# Fitting a minibinder to an aromatic and acidic surface

Aromatic rings offer a binder broad surfaces to bury, but carboxylates and exposed backbone need polar partners to replace the water they lose. The site on this target, a DUF5063 domain-containing protein from Chitinophagaceae, mixed all three across strands, loops and helices.

Target sequence: MSKIIATNEFTSFIDAARKYCSFVETYEAETPRTFILLSQNHLLSLYNLGNCMILMEEKSDKKFDVKLDELEFQKSLHFIADRLWDYRYYWYVFDPTAKKKDTDIVYGDLYEDLGAIYKYLKQSLLLYGLKSSDAKQNAVWDFKWNFDTHWSGHCANAICAIHYFLQKGR

Starting 65-residue binder: GRFYDPIQSLYYNRGREILSAAELATTEREKRAVRKDYDEAERDTRRILPADVADALLNGIRALI

Computed backbone of the complex, before any changes:
């Protein structure tokens, strides 16, 4: 049996996830520049703590139907868009370490990055908030799995894009 | 390399993320879920983008594996 749920690494990550989701839901930034600066600080914490988590080998086979409230989710996404203004699109290569020379240049979108991270974290936080220990076990597994497979790339790309957005605005 | 506009990039990134996740899937349940996610992403890509664009995008992704 893993003690990962009680570790400082997991507890710190959960705290950071709650802070990020609350920030997205409620923070009134004075300027788009302030919003992306604070976003970057949250993303740096999430990325560091996400790397410190350990993937549990097993999740419960019990299923829990936890869904984001669609109206509240769309409000949070509109909130992000309103605060970003023109700080949206940037160029990148999806995998700059690929061995094949045929690497394509794509747009990243800071709106999509922040929104995807919010969606994954919020859904896992709702699952973690259920009274069932099986639900908490599944949420802990989901936090690390979703970091590794889905949003860590969004996070890294967003941090990098924000760096250049802030540098140009000095 | 190819240049993708923002809409094409959204679907390209979605497909690439799912294929990257496939390298981490270890159980049969995880592997089936990843494959289902990819099939859905491919279907959405072909539905939203013009056929020739969708074919080029999906073939480009498949060439990376």
């Amino acid at each position: 049996m893993s003690k990962i749920i009680a570790t400082n690494e997991f507890t710190s990550f959960i705290d950071a996830a709650r802070k990020y989701c609350s920030f997205v839901e409620t923070y009134e930034a004075e300027t788009p520049r302030t919003f992306i600066l604070l976003s970057q600080n949250h993303l740096l914490s999430l990325y560091n703590l996400g790397n410190c988590m350990i993937l549990m080998e097993e999740k419960s086979d019990k299923k829990f139907d936890v869904k984001l409230d669609e109206l509240e989710f769309q409000k949070s996404l509109h909130f992000i868009a309103d605060r970003l203004w023109d700080y949206r699109y940037y160029w990148y290569v999806f995998d700059p370490t690929a061995k094949k020379k045929d690497t394509d240049i794509v747009y990243g979108d800071l709106y999509e990055d922040l929104g995807a991270i919010y969606k994954y974290l919020k859904q896992s936080l709702l699952l973690y908030g259920l009274k069932s220990s099986d639900a908490k076990q599944n949420a802990v597994w989901d936090f690390k799995w979703n970091f590794d497979t889905h949003w860590s790339g969004h996070c890294a790309n967003a941090i990098c894009a924000i760096h250049y957005f802030l540098q140009k605005g000095r | 390399g190819r240049f993708y506009d923002p809409i094409q990039s959204l679907y390209y990134n979605r497909g690439r993320e799912i294929l990257s996740a496939a390298e981490l899937a270890t159980t049969e349940r995880e592997k089936r879920a990843v494959r289902k996610d990819y099939d859905e992403a491919e279907r959405d890509t072909r539905r939203i983008l013009p056929a020739d664009v969708a074919d080029a995008l999906l073939n480009g992704i498949r060439a990376l594996i």

All structures and binding effects here were computed, not measured, and may be mistaken.

Initially, the binder's opening loop lay along target residues D104 to Y107, its first helix ran past the target's Y92, F94 and H154, and its second helix reached the target's W141. Each mutant carried two binder substitutions and was compared with the incumbent, the best design up to then.

## R29->K/E30->M

This mutant was predicted to bind more tightly than the start and became the incumbent. In the second helix, K29 turned a glancing contact into a salt bridge with target D61 and a hydrogen bond to target K59's backbone. E30 had met the target's W141, whereas M30 also reached L55 and W145. Flexible, nonpolar methionine plausibly suited those rings better than a carboxylate, though either substitution could have contributed.

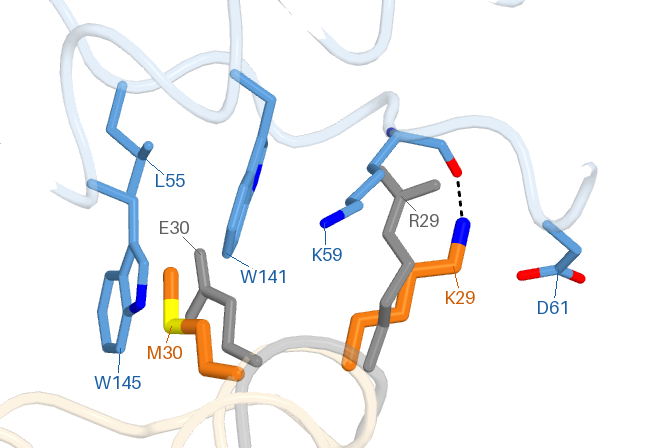
R29->K/E30->M near target L55, K59, D61, W141 and W145, with the old binder laid onto the new pose, old side chains gray, new ones orange and target residues blue. In every panel, a dashed line is a polar contact in that particular model; a bond that most other predictions lack is treated as absent in the text.

## G1->Y/M30->V

The result was a large predicted loss. Y1 found target I105 where glycine had only skimmed the surface. V30 kept both target tryptophans but lost L55, and binder P6 and E17 left target Y89 and F94. Short, branched valine may have fitted poorly, although the tyrosine could share the blame.

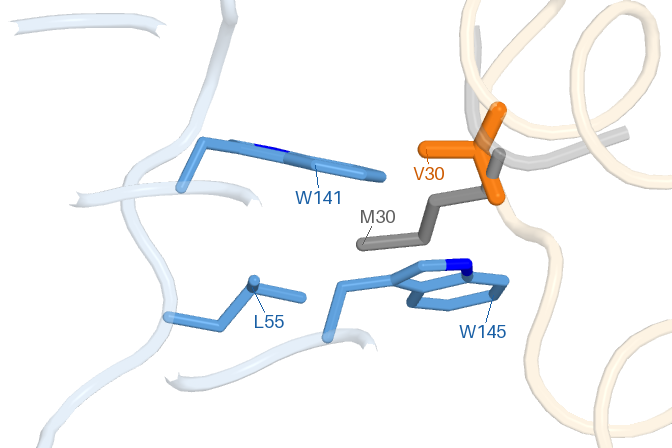
M30->V beside target L55, W141 and W145.

## D5->I/S9->F

This pair ranked lower. I5 settled against target Y107, which aspartate had only brushed. F9, in the first helix, touched target V106 and Y107 but could not replace serine's hydrogen bond to the Y107 backbone. The pose shifted and binder P6 lost its aromatic partners, suggesting that the added bulk was hard to accommodate.

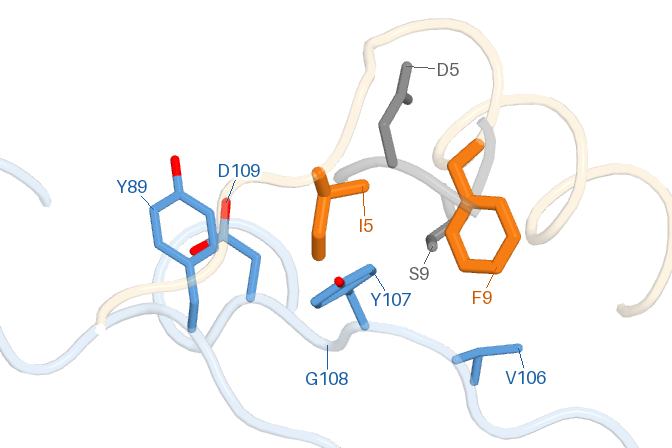
D5->I/S9->F near target Y89, V106 and Y107.

## R2->I/R16->L

Weaker binding was predicted. Position 2 stayed marginal to the interface, and L16 met target F94 as arginine had. Binder Y4 lost target V106, but the contacts offered little explanation. Arginine can lie against a ring while keeping its charge hydrated, an option leucine lacks.

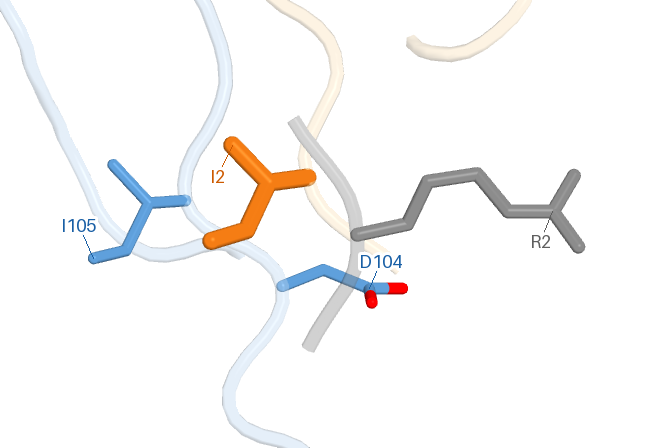
R2->I beside target D104 and I105.

## S9->G/A21->K

These substitutions were predicted to be very harmful. G9 gave up serine's contact and hydrogen bond with target Y107, and glycine also tends to destabilize helices. K21 extended beyond alanine's partner, target T149, to W145 and H150, possibly crowding a charge into that space. New polar contacts elsewhere did not compensate.

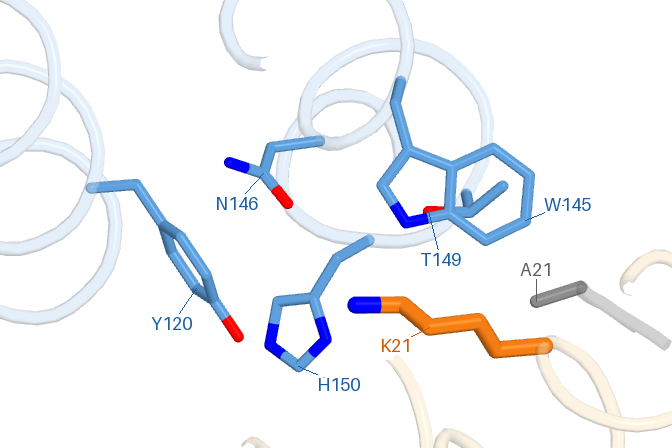
A21->K among target W145, T149 and H150.

## R2->L/M30->K

The mutant ranked far lower. L2 remained as peripheral as arginine, while K30 retained target W141 and W145 but lost L55. Lysine resembles methionine in length and flexibility, so the cost may have come from partly burying its charged tip.

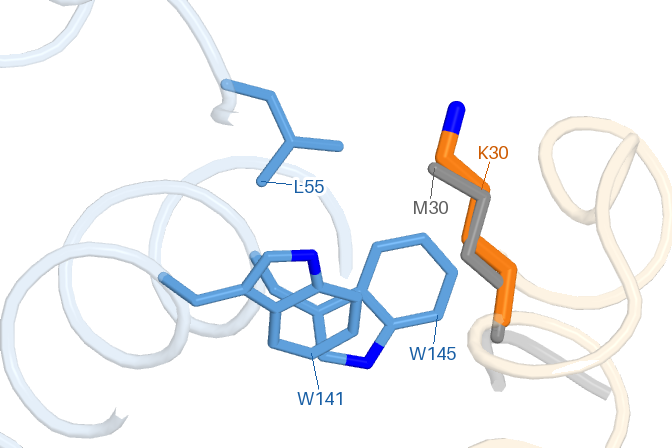
M30->K beside target L55, W141 and W145.

## D5->T/R43->V

A predicted gain made this the incumbent, with K29 and M30 retained. Neither substitution explained it directly: T5 grazed target Y107 as aspartate had, and position 43 had no lasting target contact before or after. Elsewhere, binder Y4 gained a hydrogen bond to target D104, and binder N13 one to the Y107 backbone. M30 lost target L55, so that contact appeared dispensable.

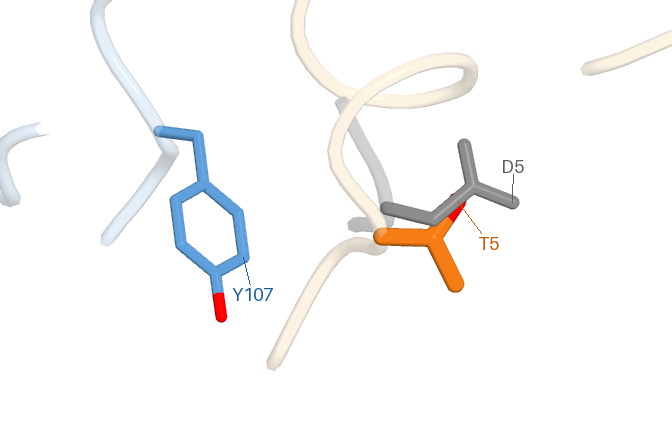
D5->T beside target Y107.

## S20->W/M30->F

Binding was predicted to be much weaker. W20 merely traded serine's faint contact with target F94 for one with D148. F30 added target L55 to the tryptophans, but binder P6, E17 and K29 lost contacts. Two large, rigid rings may have disturbed the seating of the helices.

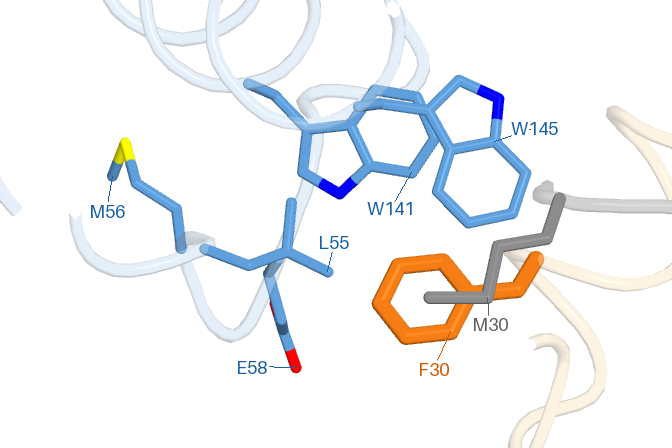
M30->F among target L55, E58, W141 and W145.

## P6->I/R47->D

The pair was predicted to impair binding. I6 kept proline's partners, target Y89 and Y107, and position 47 remained off the interface. Binder N13 and E17 lost contact with target Y92 and F94. Proline's rigidity may have helped set the start of the first helix, though the distant charge reversal could also have mattered.

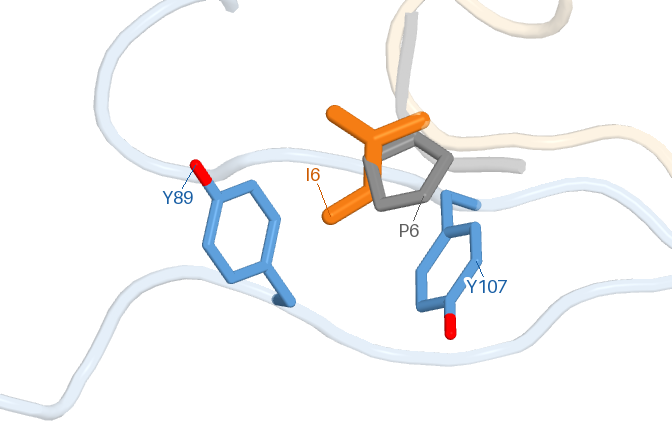
P6->I against target Y89 and Y107.

## M30->L/R32->L

A large loss was predicted. L30 still touched target W141 and W145, but L32 left the interface, abandoning arginine's salt bridge with target D61. Binder N13 also lost its hold on target Y92 and Y107. The missing charge pair offered one explanation, and leucine's branched shape at position 30 another.

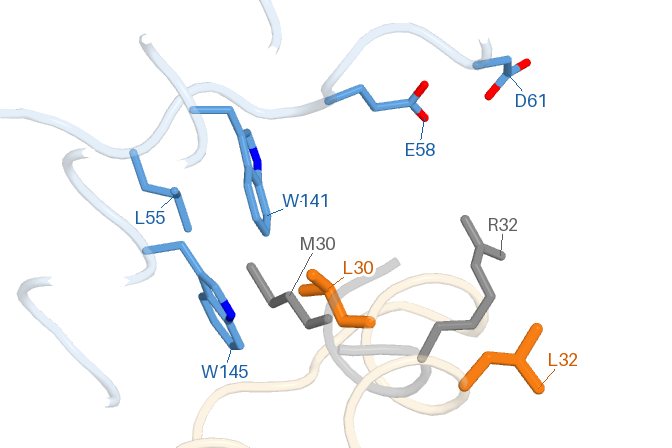
M30->L/R32->L near target D61, W141 and W145.

## E17->R/L24->M

The ranking was essentially unchanged, and the incumbent stayed. R17 lost glutamate's hydrogen bond to target H154 but still lay against F94 and H154, adding H150. M24 made firmer contact with target T149 than leucine had. Tolerance of a charge reversal suggested that reach mattered more than charge at position 17, unless the two effects cancelled.

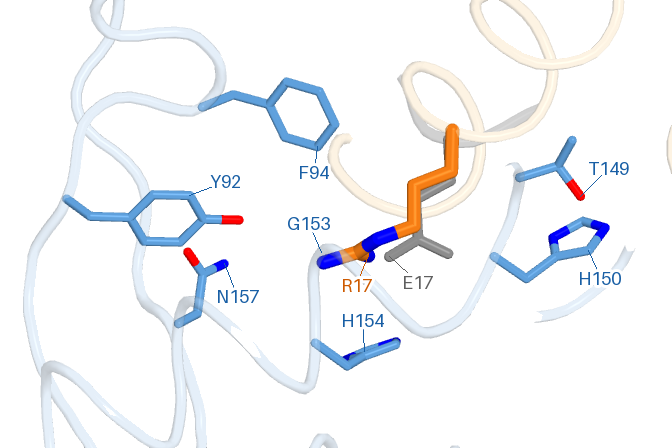
E17->R near target F94, H150 and H154.

## G1->A/K29->F

This mutant ranked far below the incumbent. It could not be placed reliably on the target, so its contacts were unknown. G1 had been peripheral, while K29 had lain against target E58 and W141. Phenylalanine would remove a positive charge beside an acidic loop, a plausible but unproven cause.

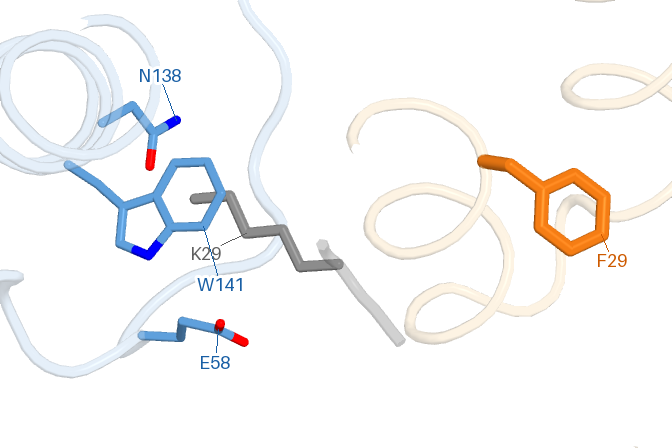
K29->F laid onto the incumbent's pose, near target E58, N138 and W141.

## T45->I/I65->V

Tighter binding was predicted, and both substitutions joined the incumbent. Neither position, in the second helix or at the C-terminus, held a target contact before or after, and binder N13 even lost a hydrogen bond to target Y92. The contacts did not explain the gain, though isoleucine might have supported the helix better than threonine.

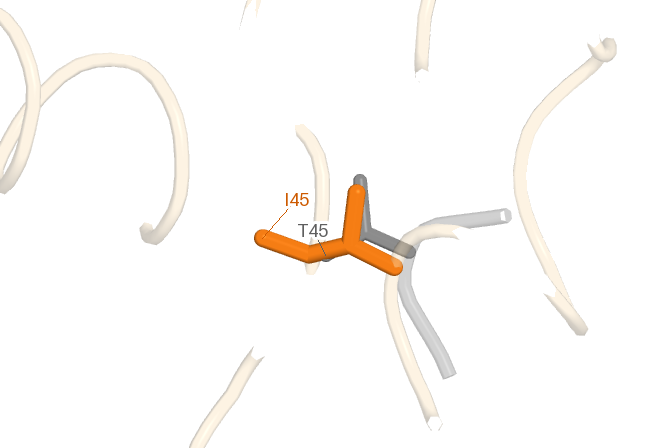
T45->I, with no target residue close enough to be drawn.

## K29->R/M30->E

Restoring these starting residues brought a predicted loss. R29 gave up lysine's salt bridge, by then with target E58, and hydrogen-bonded to target S60's backbone. E30 touched the same tryptophans as methionine, but a carboxylate is costly to dehydrate there. The same neighbors need not mean the same energy.

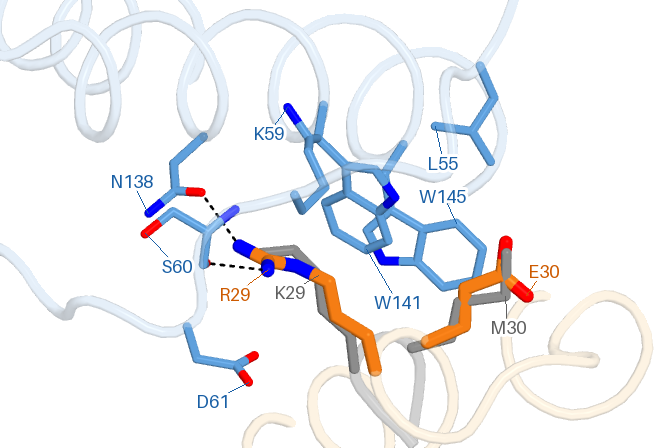
K29->R/M30->E near target K59, S60, W141 and W145.

## N13->D/R16->L

The mutant was predicted to bind more weakly. D13 hydrogen-bonded to target Y92 but lost asparagine's bond to the Y107 backbone, consistent with aspartate lacking an amide donor. L16 kept target F94, while binder E17 lost it. R16->L had now appeared in two lower-ranking mutants, so D13 could not be singled out.

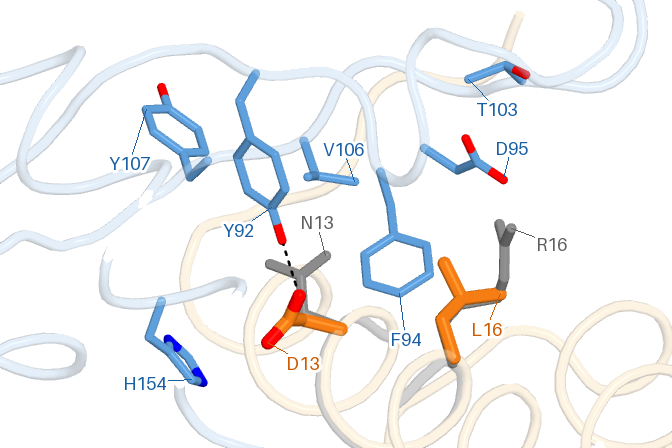
N13->D/R16->L near target Y92, F94 and Y107.

## R14->K/K29->R

This exchange was predicted to be harmless but no improvement, so it was not kept. K14, in the first helix, lost arginine's hydrogen bonds to target Y120 and H150. R29 preserved lysine's contacts with target E58 and W141 and added a salt bridge to D142. Arginine thus seemed acceptable at 29, pointing toward glutamate at 30 as the liability in K29->R/M30->E.

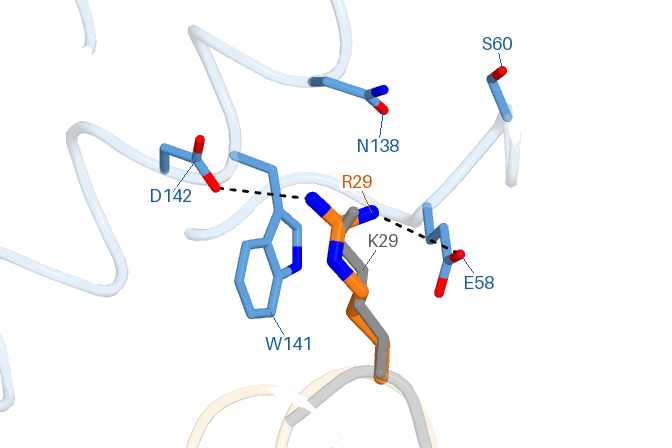
K29->R near target E58, W141 and D142.

## R14->I/A25->D

Predicted binding fell sharply. I14 lost the bonds to target Y120 and H150, and D25, in the loop between helices, lost alanine's light touch on target W145. Because K14 had shed the same bonds without a net penalty, the likelier causes were the missing positive charge, isoleucine's shape or the new aspartate.

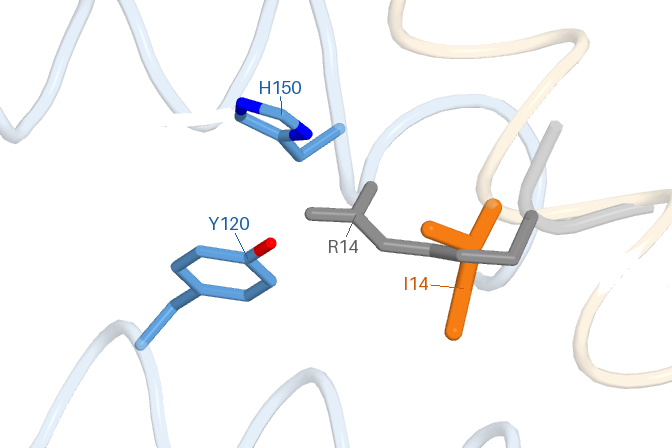
R14->I near target Y120 and H150.

## A25->F/D37->I

These substitutions ranked lower. F25 spread across target L55, W145 and T149, well beyond alanine's reach, and I37 skimmed W145 and T149 where aspartate had held no contact. However, binder K29 and M30 both lost target W141, so the added bulk may have displaced more useful interactions.

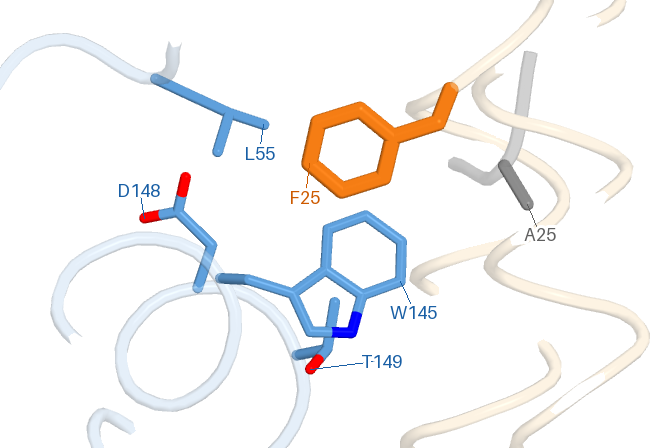
A25->F among target L55, W145 and T149.

## N13->H/A21->F

The pair was predicted to impair binding severely. H13 hydrogen-bonded to target Y92 and touched F94, but lost asparagine's bond to the Y107 backbone. F21 added target D148 to alanine's T149 contact, while binder E17 lost F94 and its hydrogen bond to H154. The larger rings may have pushed the first helix out of place.

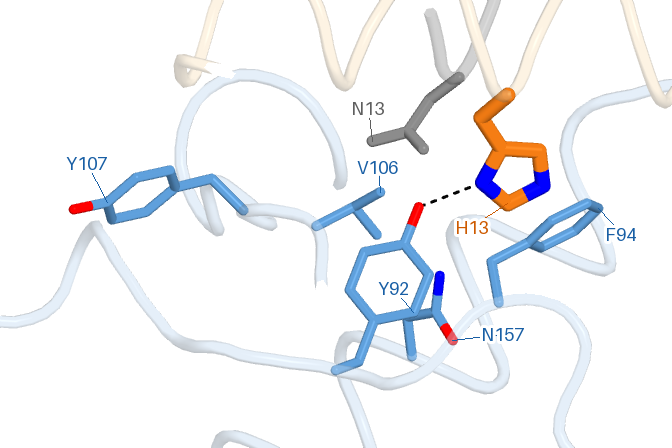
N13->H near target Y92, F94 and Y107.

## What this target wants from a binder

The best design carried D5->T/R29->K/E30->M/R43->V/T45->I/I65->V. It ranked far above the start, and its interface was modelled with confidence.

Final sequence: GRFYTPIQSLYYNRGREILSAAELATTEKMKRAVRKDYDEAEVDIRRILPADVADALLNGIRALV

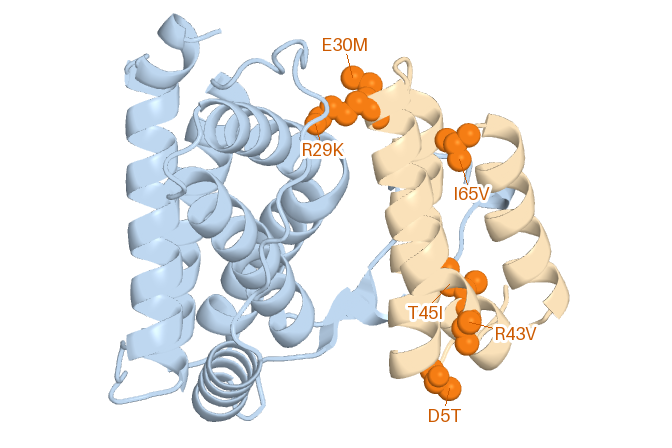
The final complex, with the target pale blue, the binder pale orange and side chains that differ from the start as orange spheres.

Because substitutions came in pairs, each positional preference is an inference. At the binder's N-terminal end, the predictions favored keeping Y4 and Y12 against target V106, P6 against Y89 and Y107, and the compact polar S9 and N13 bonded to the Y107 backbone. Further along, they favored arginine at 16 against target F94, a long polar side chain at 17 near H154, a positive residue at 14, and small alanines at 21 and 25.

In the second helix, the predictions favored methionine at 30 against target W141 and W145, since every mutant that replaced it ranked lower. Beside it, they favored lysine or arginine at 29 and arginine at 32, facing target E58 and D61.

The predictions disfavored charge at 30, nonpolar replacements for those positive residues, loss of the backbone hydrogen bonds, and added aromatic bulk, even when it made new contacts.